# Fitting a minibinder to an Rrf2 family regulator

A protein surface that mixes oily side chains with charged ones poses an awkward problem. Covering the oily parts releases water, which favors binding, but any polar group buried along the way needs a new partner. The site considered here, on an Rrf2 family transcriptional regulator from a Planctomycetota bacterium, was such a mixture.

Target sequence: MSNGLFPQTVEYALRLMAHLAVAGRNGSLPSQDLAEATDIPLAYVSKVLRKLVVAGLLESQRGHGGGFRLAKSPSRISFAAIMEAVGYEPEPRACAFGQERCDSENPCLLHPAYAALKERFADWARNTTLTDVRRGTSGRYIL

Starting binder, 66 residues: SNKSKEELFEEGMRLIEEIEKKLKKEGKLEEYREPIELLRNIFKHTRPNDKELMEEGIEFAKMILQ

Modelled complex:
């Protein structure tokens, strides 16, 4: 069964990277430990971790006791890089609200607001790094 | 605004639910997938360190509901 991008992929990636930034300081963590610590199904963890390795944000280690660790210091890993690694960048349409044309007053009025909000979030993501992450009570990150 | 970050998160997620219900009833939910996902990412991930961005997200969500 093929598995496409699912709605929580960005959240899963941020949880995994945040956990590694805090708990993985002394070495790599196996995917099973990461799945348990982040409360993410193991099958999804493996897919997300592979994308993060391909993007150069994680290193995988082979053999017994292998696992995953950050490939760069936390200060060099932005949220934007993590999101891009898992494919966050929805393709724009002629109208951001699924219209081929802006022939509805509501979609036309919303387009500049959407574009501005999207850029604001992208800027936030570029300026937020794993150094800004703090460990929460359940292992969930807290900025 | 004087609302706490937790109050802004709860309001933002409630607004997303209202948007999804409205757009599903109108048959437009798929067409708004990207804006809805942007809002969800804002409310879930910027709460601790960017209250203003959460407020901007709430205002945009309200525009969709009008």
């Amino acid at each position: 069964m093929s598995n496409g991008l699912f709605p929580q992929t960005v959240e899963y990636a941020l949880r995994l990277m945040a956990h590694l930034a805090v708990a993985g300081r002394n070495g790599s963590l196996p995917s099973q430990d990461l799945a348990e610590a982040t409360d993410i199904p193991l099958a999804y963890v493996s897919k997300v971790l592979r994308k993060l390795v391909v993007a150069g944000l994680l290193e995988s280690q082979r053999g017994h006791g292998g696992g995953f660790r950050l490939a760069k210091s936390p200060s060099r890993i932005s949220f934007a890089a993590i999101m891009e690694a898992v494919g966050y960048e929805p393709e724009p349409r002629a109208c951001a609200f699924g219209q081929e044309r802006c022939d509805s007053e509501n979609p036309c009025l919303l387009h500049p607001a959407y574009a501005a909000l999207k850029e604001r979030f992208a800027d936030w993501a570029r300026n937020t790094t794993l150094t800004d992450v703090r460990r929460g009570t359940s292992g969930r990150y807290i900025l | 605004s004087n609302k706490s970050k937790e109050e802004l998160f709860e309001e933002g997620m409630r607004l997303i639910e209202e948007i999804e219900k409205k757009l599903k009833k109108e048959g437009k939910l798929e067409e708004y997938r990207e804006p809805i996902e942007l809002l969800r990412n804002i409310f879930k991930h910027t709460r601790p360190n960017d209250k203003e961005l959460m407020e901007e997200g709430i205002e945009f969500a309200k525009m969709i509901l009008q």

All structures and binding outcomes below came from computation, and none was measured in an experiment.

The starting binder met the target mainly through its second and third helices, which lay against target F97, Y114, L117, F121 and W124, with salt bridges to target E11 and R120. At each step, a script edited the running best and the result was compared with it. Edits always refer to binder residues.

## Step 1: P48L

P48L was predicted to boost binding. At the end of helix 2, proline had touched only target L143, whereas leucine reached target F79, D132, V133 and I142. Its longer, branched side chain probably buried nonpolar surface that the compact proline ring could not reach. This design became the running best.

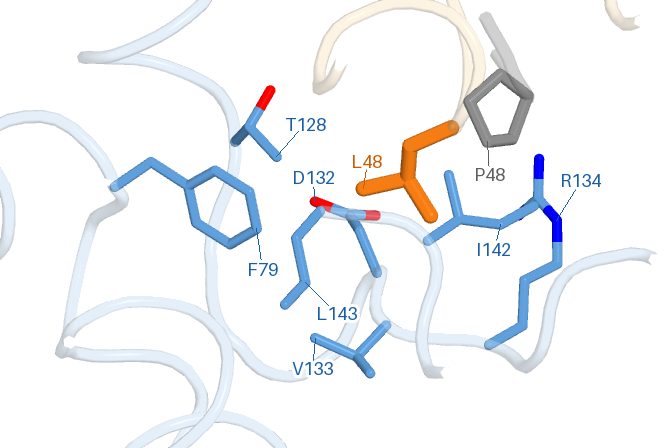
P48L near target F79, V133 and I142, with the old side chain in gray, the new one in orange and target residues in blue. Throughout, dashed lines are the polar contacts of just the one model drawn; the description keeps to bonds found in a majority of the models.

## Step 2: N49I

With N49I, predicted affinity fell. Asparagine, in the loop after helix 2, had hydrogen-bonded to target W124. Isoleucine still leaned on that ring but had no polar group to offer. The backbone of binder L48 picked up a bond to W124, apparently too little compensation, and binder H45 and T46 also lost contacts. N49 stayed.

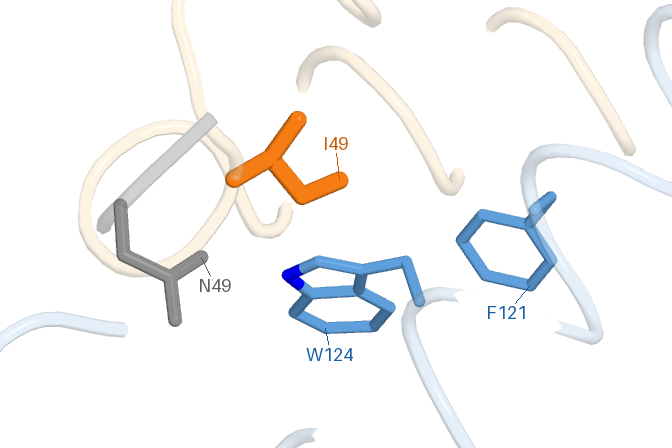
N49I beside target F121 and W124, with the old binder overlaid on the new pose.

## Step 3: N41L, T46H and L48F

These helix 2 edits left predicted binding about the same. Binder L41 added target V10 and Y88 to the F121 contact that asparagine had made. However, H46 lost threonine's hold on target F121 and W124, and F48 retained only I142. Gains and losses may have cancelled, and none of the edits was kept.

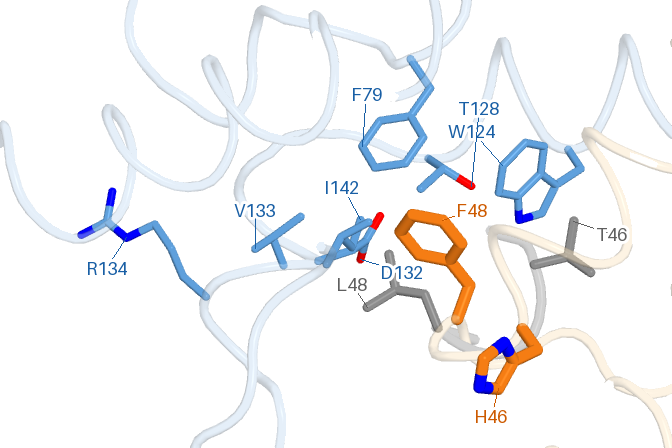
L48F and T46H near target F79, W124, V133 and I142.

## Step 4: N41F

The N41F design was expected to be a stronger binder. Where asparagine had met only target F121, phenylalanine spread across F6, E11, L14, M83, F121 and W124. A large nonpolar ring likely suited this greasy hollow better than a small amide did. Binder H45 also gained a hydrogen bond to target E11, although binder K44 came close to the like-charged target R15. N41F joined P48L in the running best.

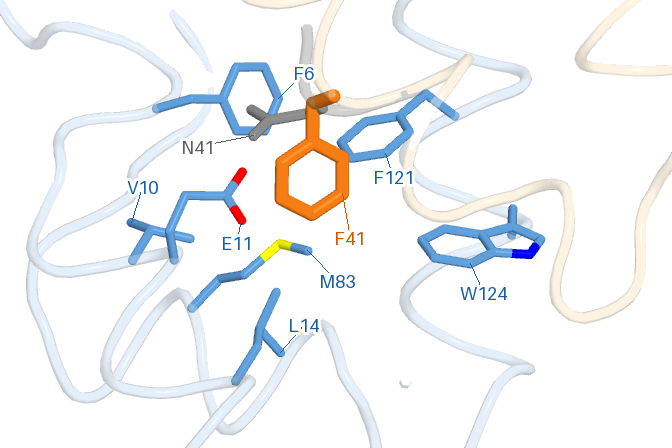
N41F among target F6, L14, M83, F121 and W124.

## Step 5: F41N, T46S and L48P

This combination was predicted to bind far worse. Binder position 41 shrank back to contacting target F121, and position 48 to L143, while S46 still touched W124 as threonine had. Undoing both earlier gains probably explained the drop, though the part played by serine was not isolated. The running best stood.

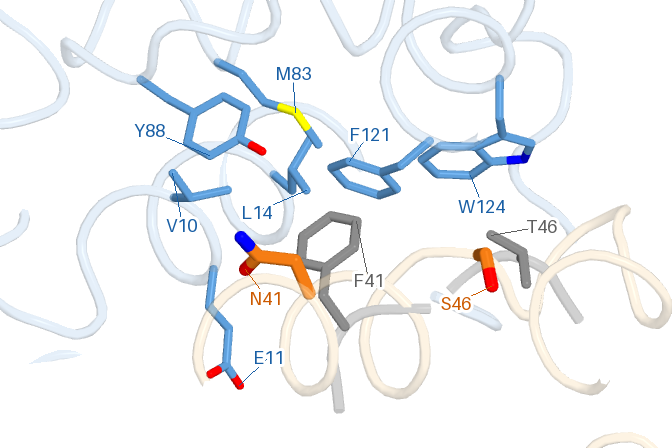
F41N and T46S near target L14, M83, F121 and W124.

## Step 6: E37K, L38V and L48A

Together, these helix 2 edits were predicted to diminish binding. Binder L38 had spanned target F6, Y114, L117, K118 and F121, but valine reached only Y114. A48 made no lasting contact, and K37 lost what had been only a glancing one. Shortening the two leucines plausibly left nonpolar surface uncovered, though their shares could not be separated. The edits were dropped.

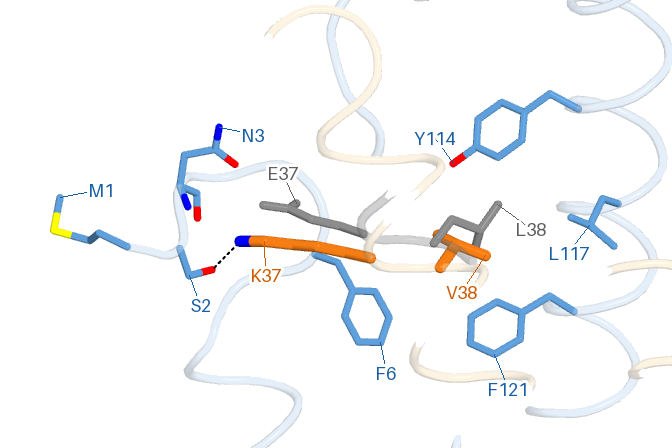
L38V and E37K near target F6, Y114, L117 and F121.

## Step 7: R40Y

R40Y made no clear difference to predicted affinity. Arginine at this helix 2 position had no stable partner, while tyrosine hydrogen-bonded to target E11. Meanwhile binder F41 traded target E11 and L14 for P7 and V10. A new hydrogen bond may gain little when it replaces bonds to water. The edit was not adopted here.

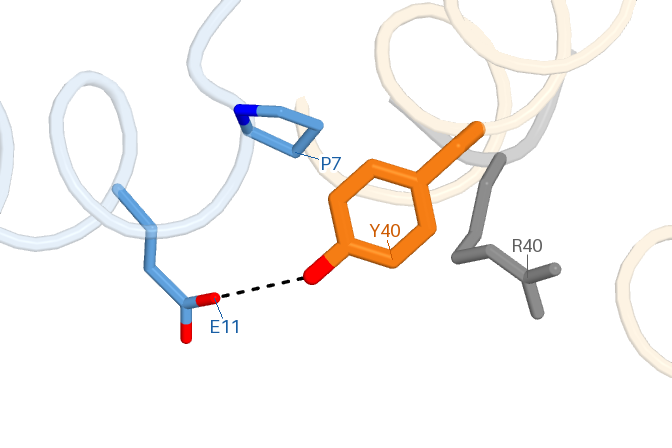
R40Y beside target P7 and E11.

## Step 8: K24R, R40Y and H45F

Predicted affinity rose with this trio. On helix 2, binder F45 gave up histidine's hydrogen bond to target E11 but packed against V10, L14 and W124 as well as E11 and L143. Y40 supplied a bond to E11 and rested on target P7. Position 24, on helix 1, stayed clear of the target.

Since R40Y alone had been neutral, H45F was the likeliest contributor, perhaps covering oily surface while tyrosine took over the polar job. It was never tried alone, however. All three edits entered the running best.

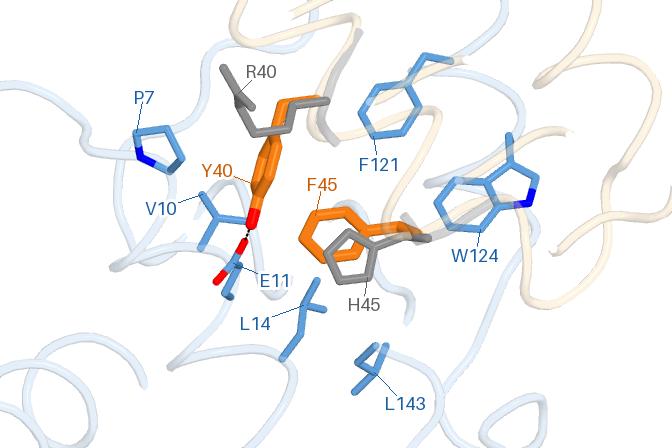
H45F and R40Y near target P7, V10, E11, L14 and W124.

## Step 9: E34F, N49V and L53F

The predicted effect of these edits was negative. On helix 2, F34 exchanged a salt bridge with target R93 for contact with P92. V49 lost the hydrogen bond to target W124, echoing step 2. On helix 3, F53 added target L117 to leucine's contacts. Binder Y40 and K44 also lost hydrogen bonds, so the extra packing may not have repaid the polar losses. Nothing was carried forward.

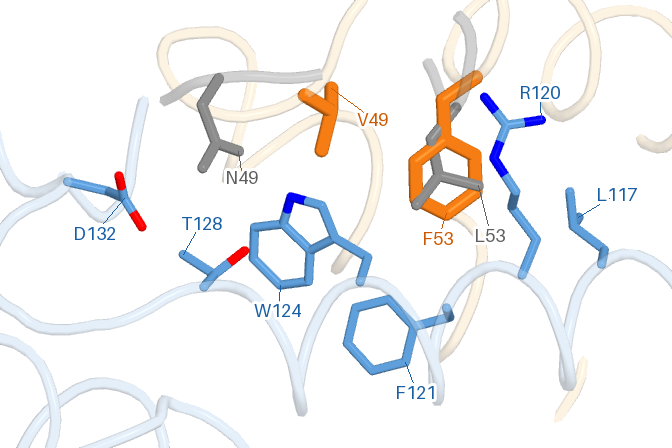
L53F and N49V near target L117, R120, F121 and W124.

## Step 10: L38Y, L53F and G57A

This design was expected to be a much weaker binder. Y38 hydrogen-bonded to target Y88 but lost L117, which F53 again reached. A57, on helix 3, only grazed L117, as glycine had. Elsewhere, binder F41 left target Y88, and Y40 and K44 lost their hydrogen bonds. Two added rings may have crowded the interface, but neither was tested singly. The design was set aside.

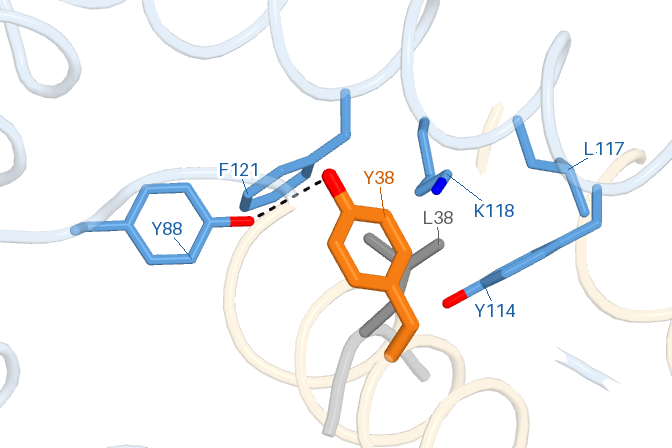
L38Y among target Y88, Y114, L117, K118 and F121.

## Step 11: L53I

Predicted binding held roughly steady with L53I. Isoleucine kept target R120 and W124 while losing F121, suggesting that this helix 3 position tolerated a different shape at the same size. Leucine was retained.

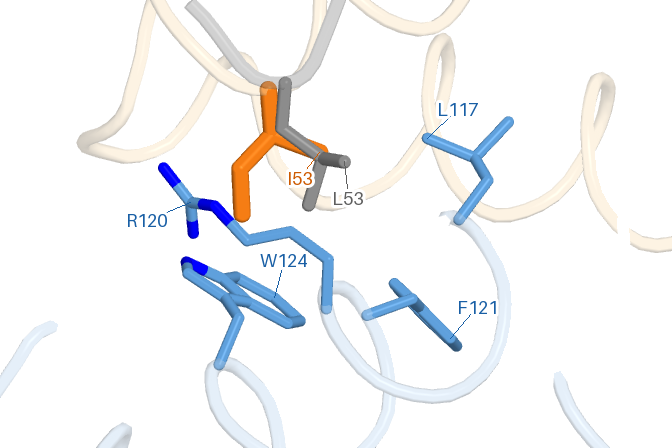
L53I near target R120, F121 and W124.

## Step 12: Y32F

The predicted effect of Y32F was neutral. Either ring, early in helix 2, lay against target F97 and L110, so the tyrosine hydroxyl seemed dispensable. The running best kept Y32.

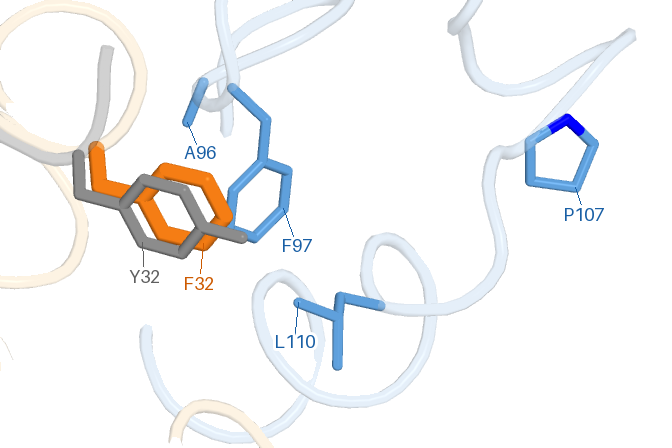
Y32F beside target F97 and L110.

## Step 13: R33T, P35A and E52G

The edited design was predicted to bind about as well as the running best. On helix 2, A35 preserved proline's contacts with target F97 and Y114, and position 33 had no lasting partner either way. Position 52, on helix 3, merely brushed target R120 before and after. With the interface little altered, the edits were not kept.

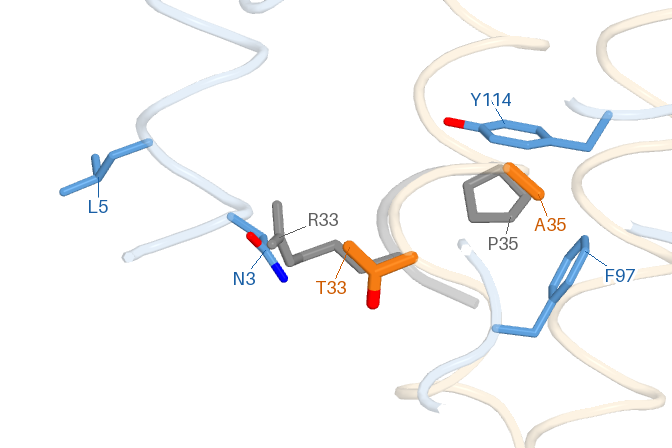
P35A and R33T near target L5, F97 and Y114.

## Step 14: F45W, T46F and E56F

Predicted affinity fell sharply with these aromatic edits. Binder W45 gained target F79 but lost V10 and W124, and F46 lost threonine's contacts altogether. On helix 3, F56 touched target R120 without glutamate's salt bridge, although binder E52 formed one instead. Y40 also lost its bond to target E11. The added bulk may have disturbed the seating of helix 2, but no single edit could be blamed. All were discarded.

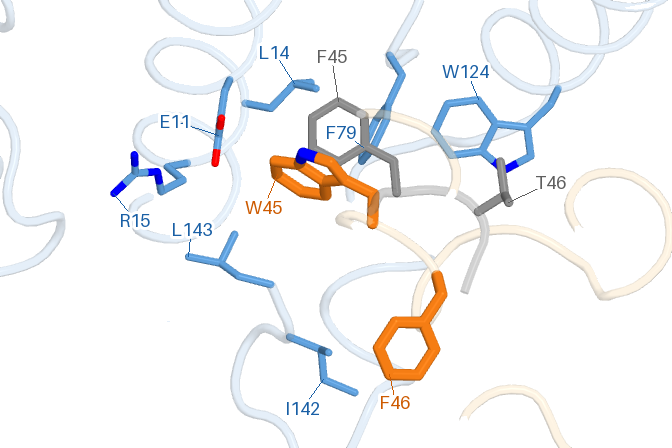
F45W and T46F near target E11, L14, F79 and W124.

## Step 15: D50N

D50N left predicted affinity essentially unchanged. This loop residue lost its salt bridge to target R120 but still packed on W124. The bridge may have mattered little because binder E56 also paired with R120. Aspartate stayed.

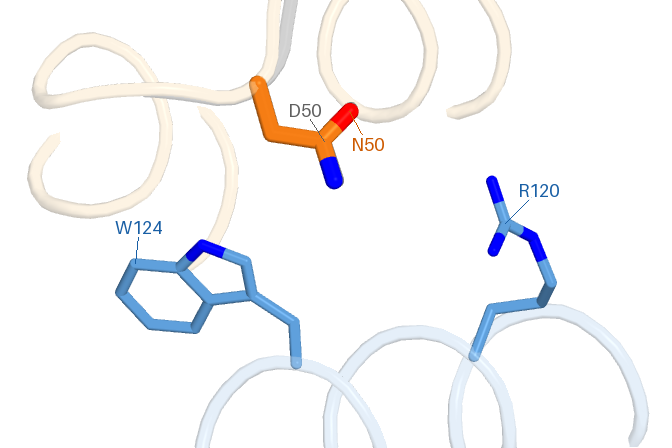
D50N beside target R120 and W124.

## Step 16: Y40K, F41L and T46A

These edits had little net effect on predicted binding. K40 lost tyrosine's contacts, L41 kept target V10 and F121 but released P7, M83 and Y88, and A46 only skimmed W124. Binder F45 gained target R15, F79 and I142, which might have compensated, but the contacts did not fully explain this tolerance. The running best was unchanged.

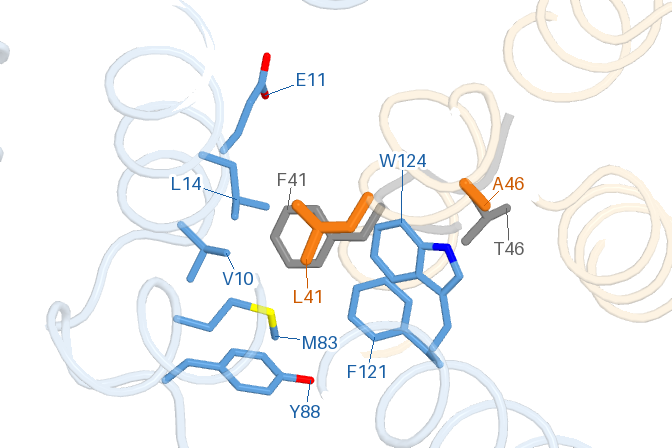
F41L and T46A near target V10, M83, F121 and W124.

## Step 17: I42F

The I42F design was predicted to bind worse. In the middle of helix 2, phenylalanine met the same target L117 and F121 as isoleucine. Around it, binder F41 lost target M83, F45 lost L143, and K44 lost its bond to the L143 backbone. Despite a new backbone bond from binder L48 to target R134, the ring seemed to displace neighbors without finding more surface itself. I42 remained.

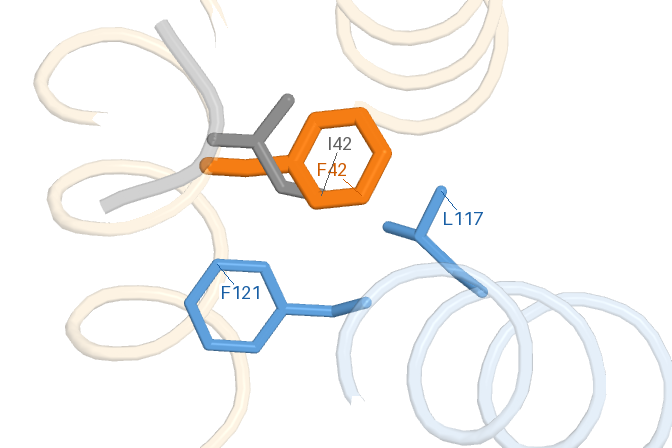
I42F against target L117 and F121.

## Step 18: L39A, F45I and R47M

This set of helix 2 edits was predicted to diminish binding. Binder I45 gained target F121 but lost V10 and E11, and K44 let go of target L143. A39 lost a faint contact with target L117, while M47 added Y141 to arginine's contact with I142. Losing the ring at position 45 was a plausible but unproven cause. The edits were not kept.

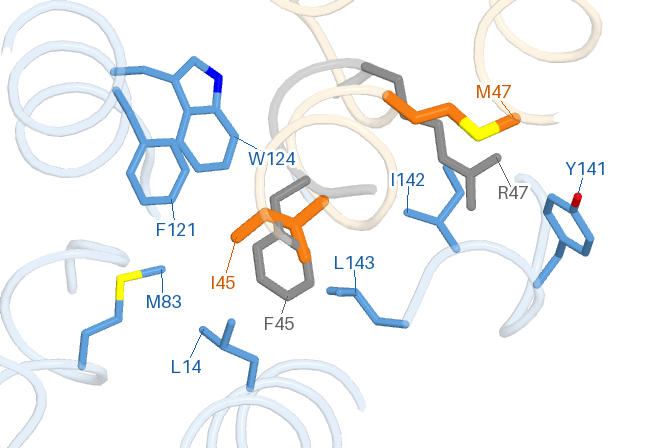
F45I and R47M near target L14, W124, Y141, I142 and L143.

## The resulting design

The overall best came from step 8 and carried K24R, R40Y, N41F, H45F and P48L. It was predicted to bind far better than the start, with a confidently modelled interface.

Final sequence: SNKSKEELFEEGMRLIEEIEKKLRKEGKLEEYREPIELLYFIFKFTRLNDKELMEEGIEFAKMILQ

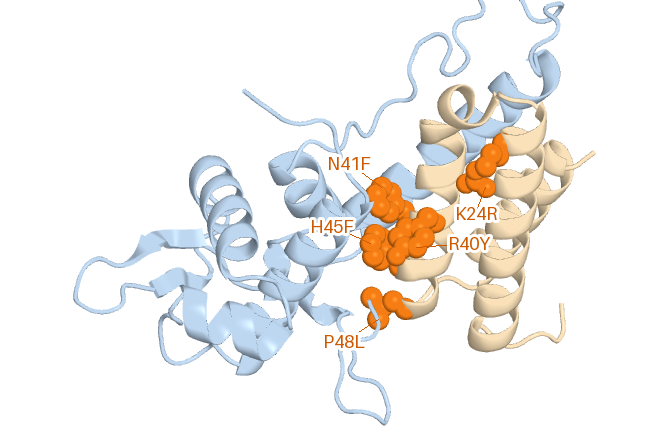
The final complex, with the target in pale blue, the binder in pale orange and the changed side chains as orange spheres.

## What this target wants

The predictions favored nonpolar side chains along binder helix 2. The clearest cases were leucine at 48, facing target F79, V133 and I142, and phenylalanine at 41, facing V10, M83, Y88 and F121, although leucine at 41 was tolerated in combination. Phenylalanine at 45, over target L14 and W124, had support only from grouped edits.

Along target L117 and F121, the predictions favored medium aliphatic side chains: leucine at binder 38, isoleucine at 42, and either at 53. Binder F60 and M63 covered target L110 and A113 but were never varied. Among polar contacts, binder N49's hydrogen bond to target W124 appeared worth keeping, whereas D50's charge and Y32's hydroxyl appeared optional.

The predictions argued against phenylalanine at 42 and aliphatic replacements at 49. More tentatively, they disfavored shrinking the leucines at 38 and 48, or adding bulky rings at 38 and 53 or tryptophan at 45. Extra size seemed to help only where the target had uncovered surface and room to receive it.